The starting design is an antibody Fv set against a carrier domain-containing protein from Bacteroidota. Nothing here is tested at the bench: structures and effects on binding are all computed.

Target: MQLEEVLENVKTVIDNSIGFPAKDIELEQTLFDELGIDSIDLVDILFELEHLYGIELKISDIESQARERLGDQPYEIDGVITPEGLKVISEFMTEVNPEKFVEGLTVHQLVQLFTVHSLCKIVLYRIDEEANKT

Starting design: VH: DVQLKQSGPGLVQPSQSLSITCTVSGFSLTSYNVHWVRQSPGKGLEWLGVIFDDGSTEYNAAFISRLTISKDNSKSQVFFKMNSLQANDTGIYYCGRDNGSPEIVYWGQGTSVTVSS VL: DIQMTQTTSSLSASLGDRVTISCRASQDILEFLNWYQQKPDGTVKLLIYYSDRLRSGVPSRFSGSGSGTDYSLTISNLEQEDIATYFCQQSLVFPLTFGGGTKLEIK

This is the structural model for those sequences.
Amino acid sequence: MQLEEVLENVKTVIDNSIGFPAKDIELEQTLFDELGIDSIDLVDILFELEHLYGIELKISDIESQARERLGDQPYEIDGVITPEGLKVISEFMTEVNPEKFVEGLTVHQLVQLFTVHSLCKIVLYRIDEEANKT
Amino acid sequence: DVQLKQSGPGLVQPSQSLSITCTVSGFSLTSYNVHWVRQSPGKGLEWLGVIFDDGSTEYNAAFISRLTISKDNSKSQVFFKMNSLQANDTGIYYCGRDNGSPEIVYWGQGTSVTVSS
Amino acid sequence: DIQMTQTTSSLSASLGDRVTISCRASQDILEFLNWYQQKPDGTVKLLIYYSDRLRSGVPSRFSGSGSGTDYSLTISNLEQEDIATYFCQQSLVFPLTFGGGTKLEIK
């Protein structure tokens, strides 16, 4: 499954959920600020994507790869992303303005930075995980 | 050490205003958000509102018409003012700091408020 | 508003027991669920955030689990100092909302 295929499905799900026209959705748009998605909309969007692909999605999945790269080093402490965690997550979330990865950023605040591209990456990660189960 | 210390009245007459000051230490109000929560015998814990690091606020819609949260960053003080108190506003009022996410990590000691005629 | 329900308001257990406290949300809250301990003197502490993450300094006998609408707090090997009321709280959307609390007593 490639990004372009996932993007088209993600655009459709967002359009169906909030009425934002799929043709006007771009990868770099933030879910909350630019598309106006609220937390309830996000729940609905994740549910529809789970149904479409037959997978389980969690917001924390974007962090799972960062945790894997860090090994025994902590990614976050009491909800606050560590300096090592910020370095790693910023390398995965290349779609986000690097100035947003400030010291003291929390795991909740990271969700506020999510773009359409971030959502696509979460979906692709889980599709890849399911494909590698043998 | 992060601390939140509360002051304010213990007894308030009906229709009067409640004012509580939350004085913080161990952190800057320009870097963290402060929440207000009350606990009442009939309704348990209720979130009342938050003042953010940048000074903006969010209020529980049930209280927005009579509640004001403000702060003085230089004095490390957060101010809670609620007007038109009635008997069902009796309870313990807490301030609390989050970590940039809406889990309240550090809690004040609470201010016991009784509204009586 | 998201309603949080703790159907058990009071619970008695013996020292050393395993105790589970349940919390249900009125809708999916994507694991944005916190647990607080309120001691009899009124002091409140965050125990668990994001459903299953233990705050620094909280004993490892506390654990959280759940997803979607159903969450639980488990205390293994119950100790005297665990006498308290336990509250769940959703942090997905404002207004933040709390469960009604579960008072834990040692018999």

Numbering runs sequentially along each chain, without an antibody scheme. Heavy CDR-H3 lies against target Val80, Thr106, His108 and Gln109. Light CDR-L1 and CDR-L3 cover a helix bearing Ser39 and Val43, while CDR-L2 and framework Tyr49 meet Ser60, Glu63 and the loop from Glu76 to Gly79. Each step mutates the parent sequence, the best design so far.

## Step 1: heavy N99M and P102N

Heavy Asn99 rests on target Val80, and heavy Pro102 on His108. Does N99M with P102N retain, exceed or fall short of the parent's binding?

It is predicted to fall far short, with no reliable bound structure. Replacing proline may loosen CDR-H3, but either mutation could be responsible.

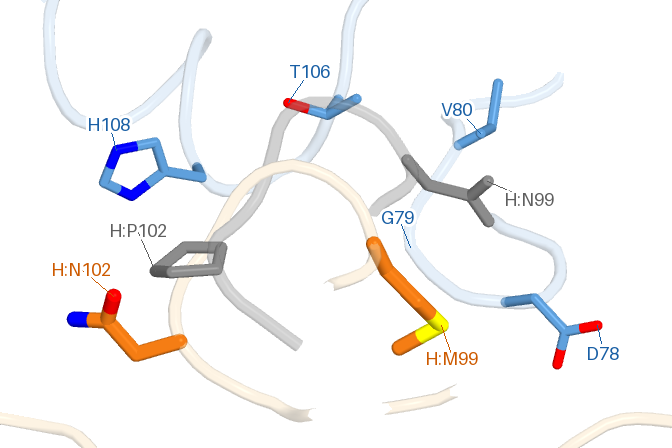
Heavy N99M and P102N near target Val80 and His108, with old side chains gray, new ones orange and target residues blue. Dashes in these pictures mark polar contacts in a single prediction; the text goes by what most predictions agree on, which may be fewer bonds.

## Step 2: heavy N99M and S101H

Heavy Asn99 touches target Val80, while heavy Ser101 hydrogen-bonds to Thr106 and contacts His108. What does pairing N99M with S101H do to affinity?

Predicted affinity drops sharply, and the Fv's placement becomes uncertain. Both side chains grow and may crowd the interface, though their effects cannot be separated.

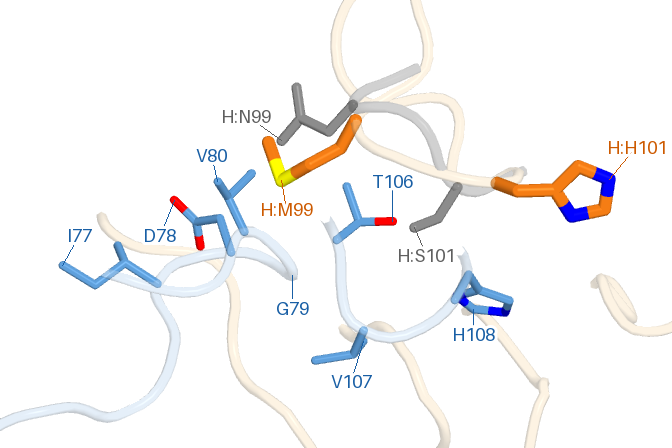
Heavy N99M and S101H, overlaid on the parent's pose, near target Val80, Thr106 and His108.

## Step 3: heavy P102H and light Y50S

Heavy Pro102 leans on target His108, and light Tyr50 on Ser60. With P102H and Y50S, does the Fv bind more tightly?

No, modelled binding is much weaker, and no dependable pose emerges. Losing the proline's rigidity, the tyrosine's broad surface, or both could explain it.

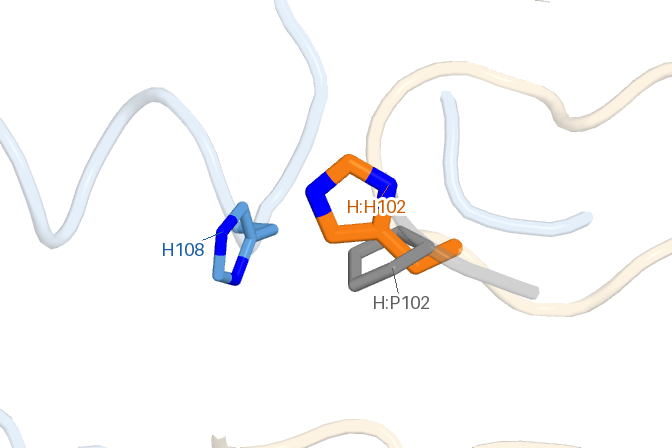
Heavy P102H beside target His108.

## Step 4: light F32W and R55K

Light Phe32 contacts target Ile59 and His108, and light Arg55 only grazes Asp78. How does the variant with F32W and R55K fare?

It fares better in the prediction, and both mutations carry forward. Trp32 lies against His108 and reaches Val111, though the Ile59 contact drops out in this model. Lys55 forms a salt bridge with Asp78. Broader nonpolar contact and charge pairing are both plausible contributors.

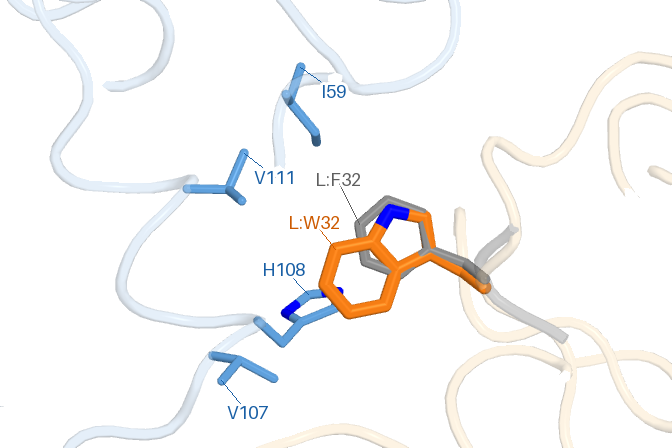
Light F32W among target Ile59, Val107, His108 and Val111.

## Step 5: heavy S101R

Heavy Ser101 offers its hydroxyl to target Thr106 and sits against His108. Does S101R improve binding?

No, computed binding is far worse, with no convincing complex. As with histidine earlier, a large side chain probably struggles to fit where serine makes a close hydrogen bond.

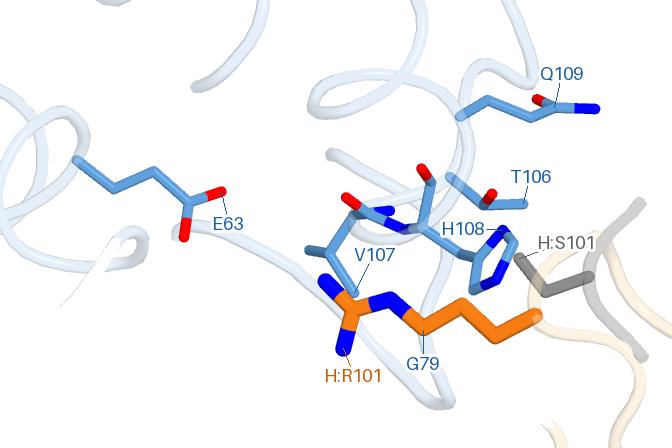
Heavy S101R, overlaid on the parent's pose, near target Thr106, His108 and Gln109.

## Step 6: light L92F

Light Leu92 touches target Ser39 and forms a backbone hydrogen bond with it. Before ordering L92F, should we expect it to help or hurt?

Predicted binding suffers badly, and the model finds no trustworthy pose. A rigid ring may be too bulky against this helix.

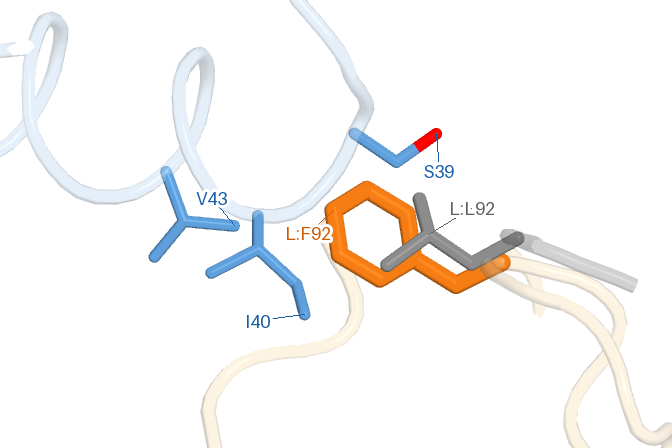
Light L92F near target Ser39, Ile40 and Val43.

## Step 7: light Y50W

In the current parent, light Tyr50 rests against target Val107. Does Y50W match, exceed or fall below the parent's binding?

It is predicted to exceed it, and joins the parent sequence. Trp50 spans Ile59, Val107 and His108, so the larger ring probably covers this mostly nonpolar patch more fully. Elsewhere, light Glu31 gains a salt bridge with target Lys58 and light Leu92 reaches Val43, while heavy Pro102 loses contact with His108.

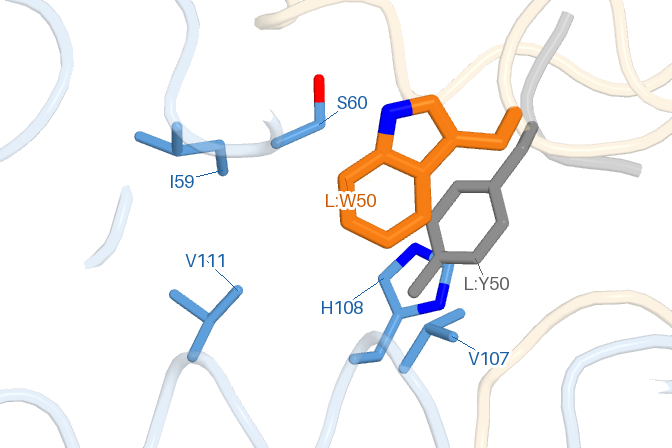
Light Y50W among target Ile59, Val107 and His108.

## Step 8: light Y49G

Light Tyr49 lies along target Glu76, Asp78 and Gly79, hydrogen-bonding to Glu76 and to the backbone of the other two. What does Y49G do to affinity?

It lowers predicted affinity greatly, leaving the binding geometry unresolved. Glycine has neither ring nor hydroxyl, which likely removes the main grip on this loop.

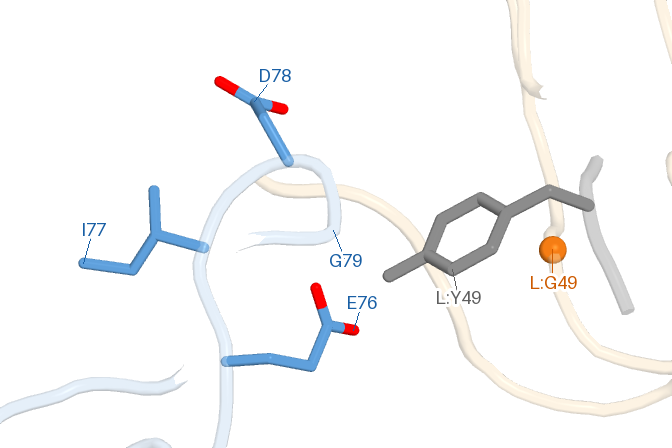
Light Y49G beside the target loop from Glu76 to Gly79.

## Step 9: light R53Y

Light Arg53 forms salt bridges with target Glu63 and Glu76, although the like-charged Arg67 is close. Does the R53Y variant bind more tightly?

No, it is expected to bind much more weakly, and it cannot be placed reliably. Pairing with two glutamates apparently matters more than relieving any repulsion from Arg67.

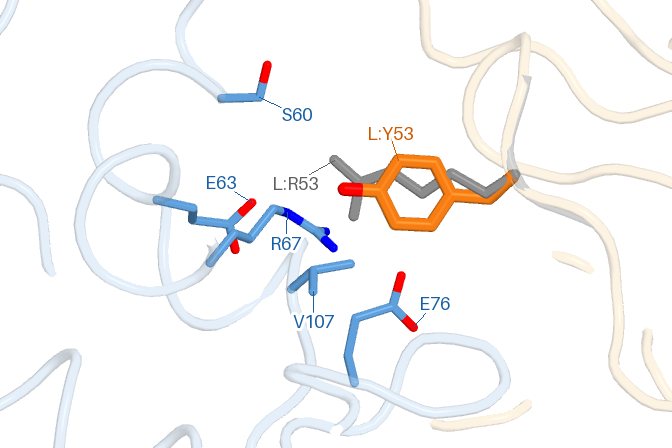
Light R53Y, overlaid on the parent's pose, near target Glu63, Arg67 and Glu76.

## Step 10: heavy S101I and light S91R

Heavy Ser101 now hydrogen-bonds to both target Thr106 and His108, and light Ser91 just brushes His108. How do S101I and S91R fare together?

They fare far worse in the model, with no settled pose. Isoleucine lacks the hydroxyl, and both mutations add bulk near His108. This fits a need for a small residue at heavy 101, though Arg91 may also contribute.

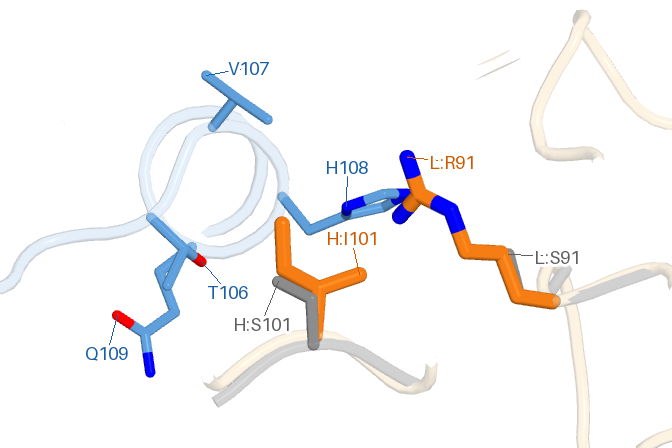
Heavy S101I and light S91R, overlaid on the parent's pose, near target Thr106 and His108.

## Step 11: light S56R

Light Ser56 hydrogen-bonds to target Asp78 through both backbone and side chain. Does S56R make binding better?

No, predicted binding is far worse. Arg56 keeps the backbone bond, forms a salt bridge with Asp78 and touches Ile77, while light Leu92 loses Val43. These contacts hardly explain so large a drop, but serine's short hydrogen bond may suit the spot better than a long, charged side chain.

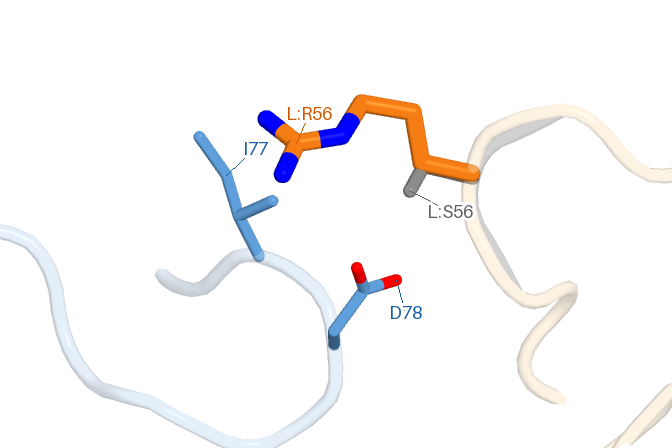
Light S56R beside target Ile77 and Asp78.

## Step 12: light E31D and W32Y

Light Glu31 forms a salt bridge with target Lys58, and light Trp32 now covers Ile59, His108 and Val111. Would ordering E31D with W32Y help or hurt?

It is predicted to hurt. Asp31 scarcely reaches Lys58, Tyr32 keeps only His108, and light Leu92 slips off Val43. Both replacements seem to lack the reach of the originals, though neither is tried alone.

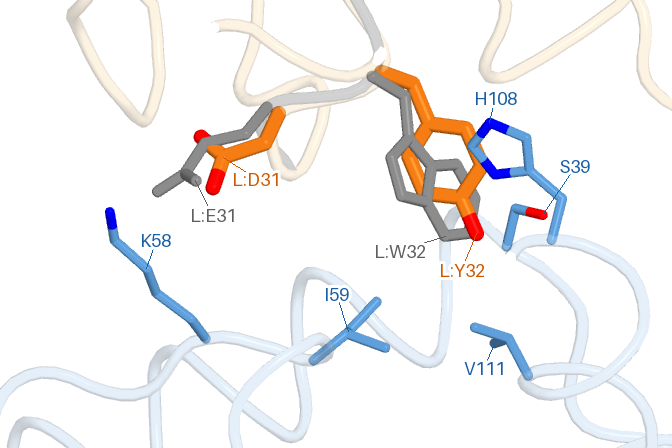
Light E31D and W32Y near target Lys58, Ile59, His108 and Val111.

## Step 13: heavy N33D and V105H

Neither heavy Asn33 nor heavy Val105 makes lasting contact with the target. Does N33D with V105H retain, exceed or fall short of the parent's binding?

Computed binding exceeds the parent's, and both mutations are kept. His105 settles against target Asp78, while Asp33 still has no steady partner. The added contact is a plausible cause, but an indirect effect of Asp33 remains possible.

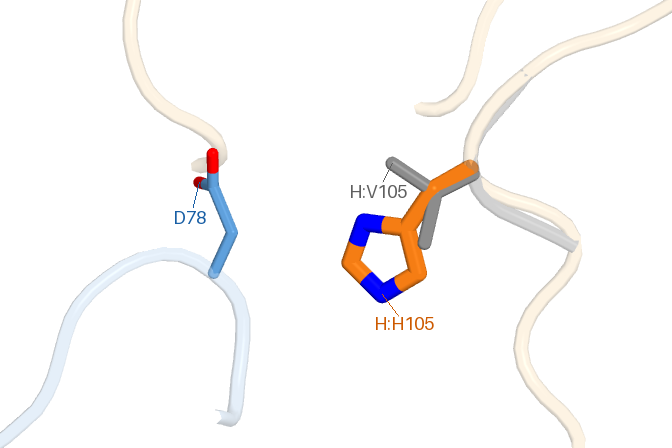
Heavy V105H beside target Asp78.

## Step 14: light Y49W and S56R

Light Tyr49 holds target Glu76, Asp78 and Gly79, and light Ser56 hydrogen-bonds to Asp78. What do Y49W and S56R together do to affinity?

Modelled affinity falls steeply, and no credible pose remains. Tryptophan lacks tyrosine's hydroxyl, but S56R is already very costly alone, so the effect of Y49W is unclear.

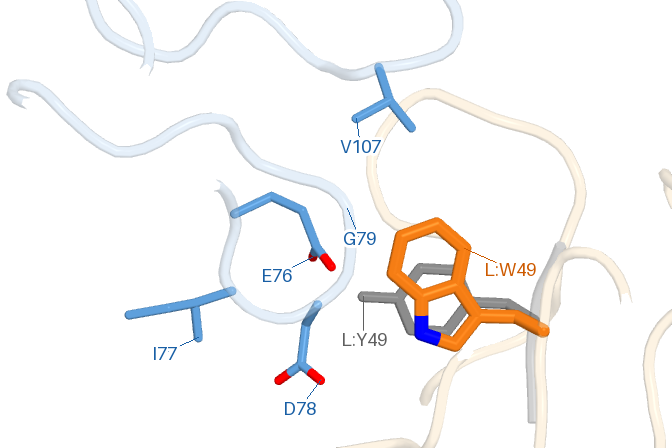
Light Y49W near the target loop from Glu76 to Gly79.

## Step 15: light L92T

Light Leu92 contacts target Ser39 and Val43, with a backbone hydrogen bond to Ser39. Does the L92T variant bind more tightly?

No, predicted binding is weaker. Thr92 preserves the hydrogen bond but loses the packing against both residues. Taken with the phenylalanine result, this suggests a site suited to a medium-sized, flexible, nonpolar side chain.

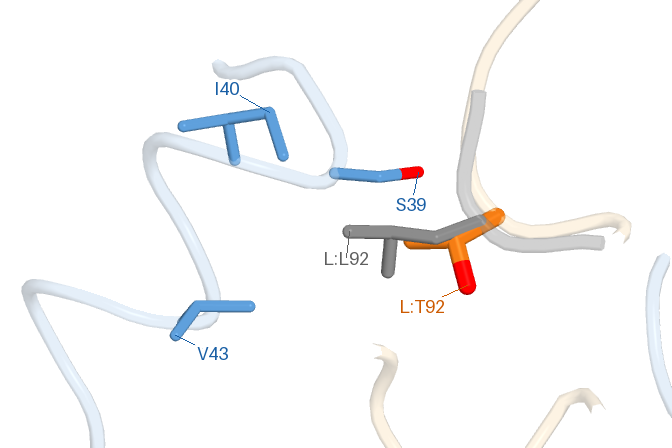
Light L92T near target Ser39, Ile40 and Val43.

## What this target wants

The best design comes from step 13 and carries heavy N33D and V105H with light F32W, Y50W and R55K. It is predicted to bind far better than the starting design, with a confidently modelled interface.

Final design: VH: DVQLKQSGPGLVQPSQSLSITCTVSGFSLTSYDVHWVRQSPGKGLEWLGVIFDDGSTEYNAAFISRLTISKDNSKSQVFFKMNSLQANDTGIYYCGRDNGSPEIHYWGQGTSVTVSS VL: DIQMTQTTSSLSASLGDRVTISCRASQDILEWLNWYQQKPDGTVKLLIYWSDRLKSGVPSRFSGSGSGTDYSLTISNLEQEDIATYFCQQSLVFPLTFGGGTKLEIK

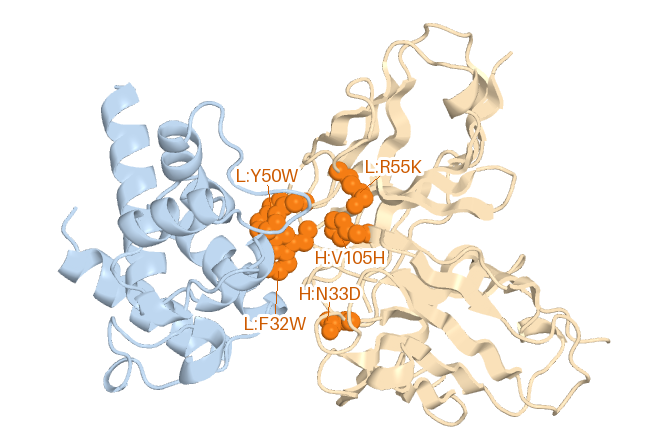
The final complex, with the target pale blue, the binder pale orange and the changed side chains as orange spheres.

The predictions favor large aromatics over target Ile59, Val107, His108 and Val111. Tryptophan at light 50 helps alone, and tryptophan at light 32 helps as part of a pair. Nearby, light Glu31 can reach target Lys58, and leucine at light 92 suits Ser39 and Val43.

On the target's acidic side, they favor light Arg53 between Glu63 and Glu76, light Tyr49 along the loop, and light Ser56 on Asp78. Light Lys55 and heavy His105 also meet Asp78, though each arrives with a second mutation. In CDR-H3, they favor a small, hydrogen-bonding serine at heavy 101 facing Thr106, with Asn99 and Pro102 best left alone on the evidence of paired mutations.

The models argue against bulk at heavy 101, a ring or a short polar residue at light 92, stripping the side chain from light 49, and removing the charge at light 53. They also disfavor arginine at light 56, where even a new salt bridge comes with much weaker predicted binding.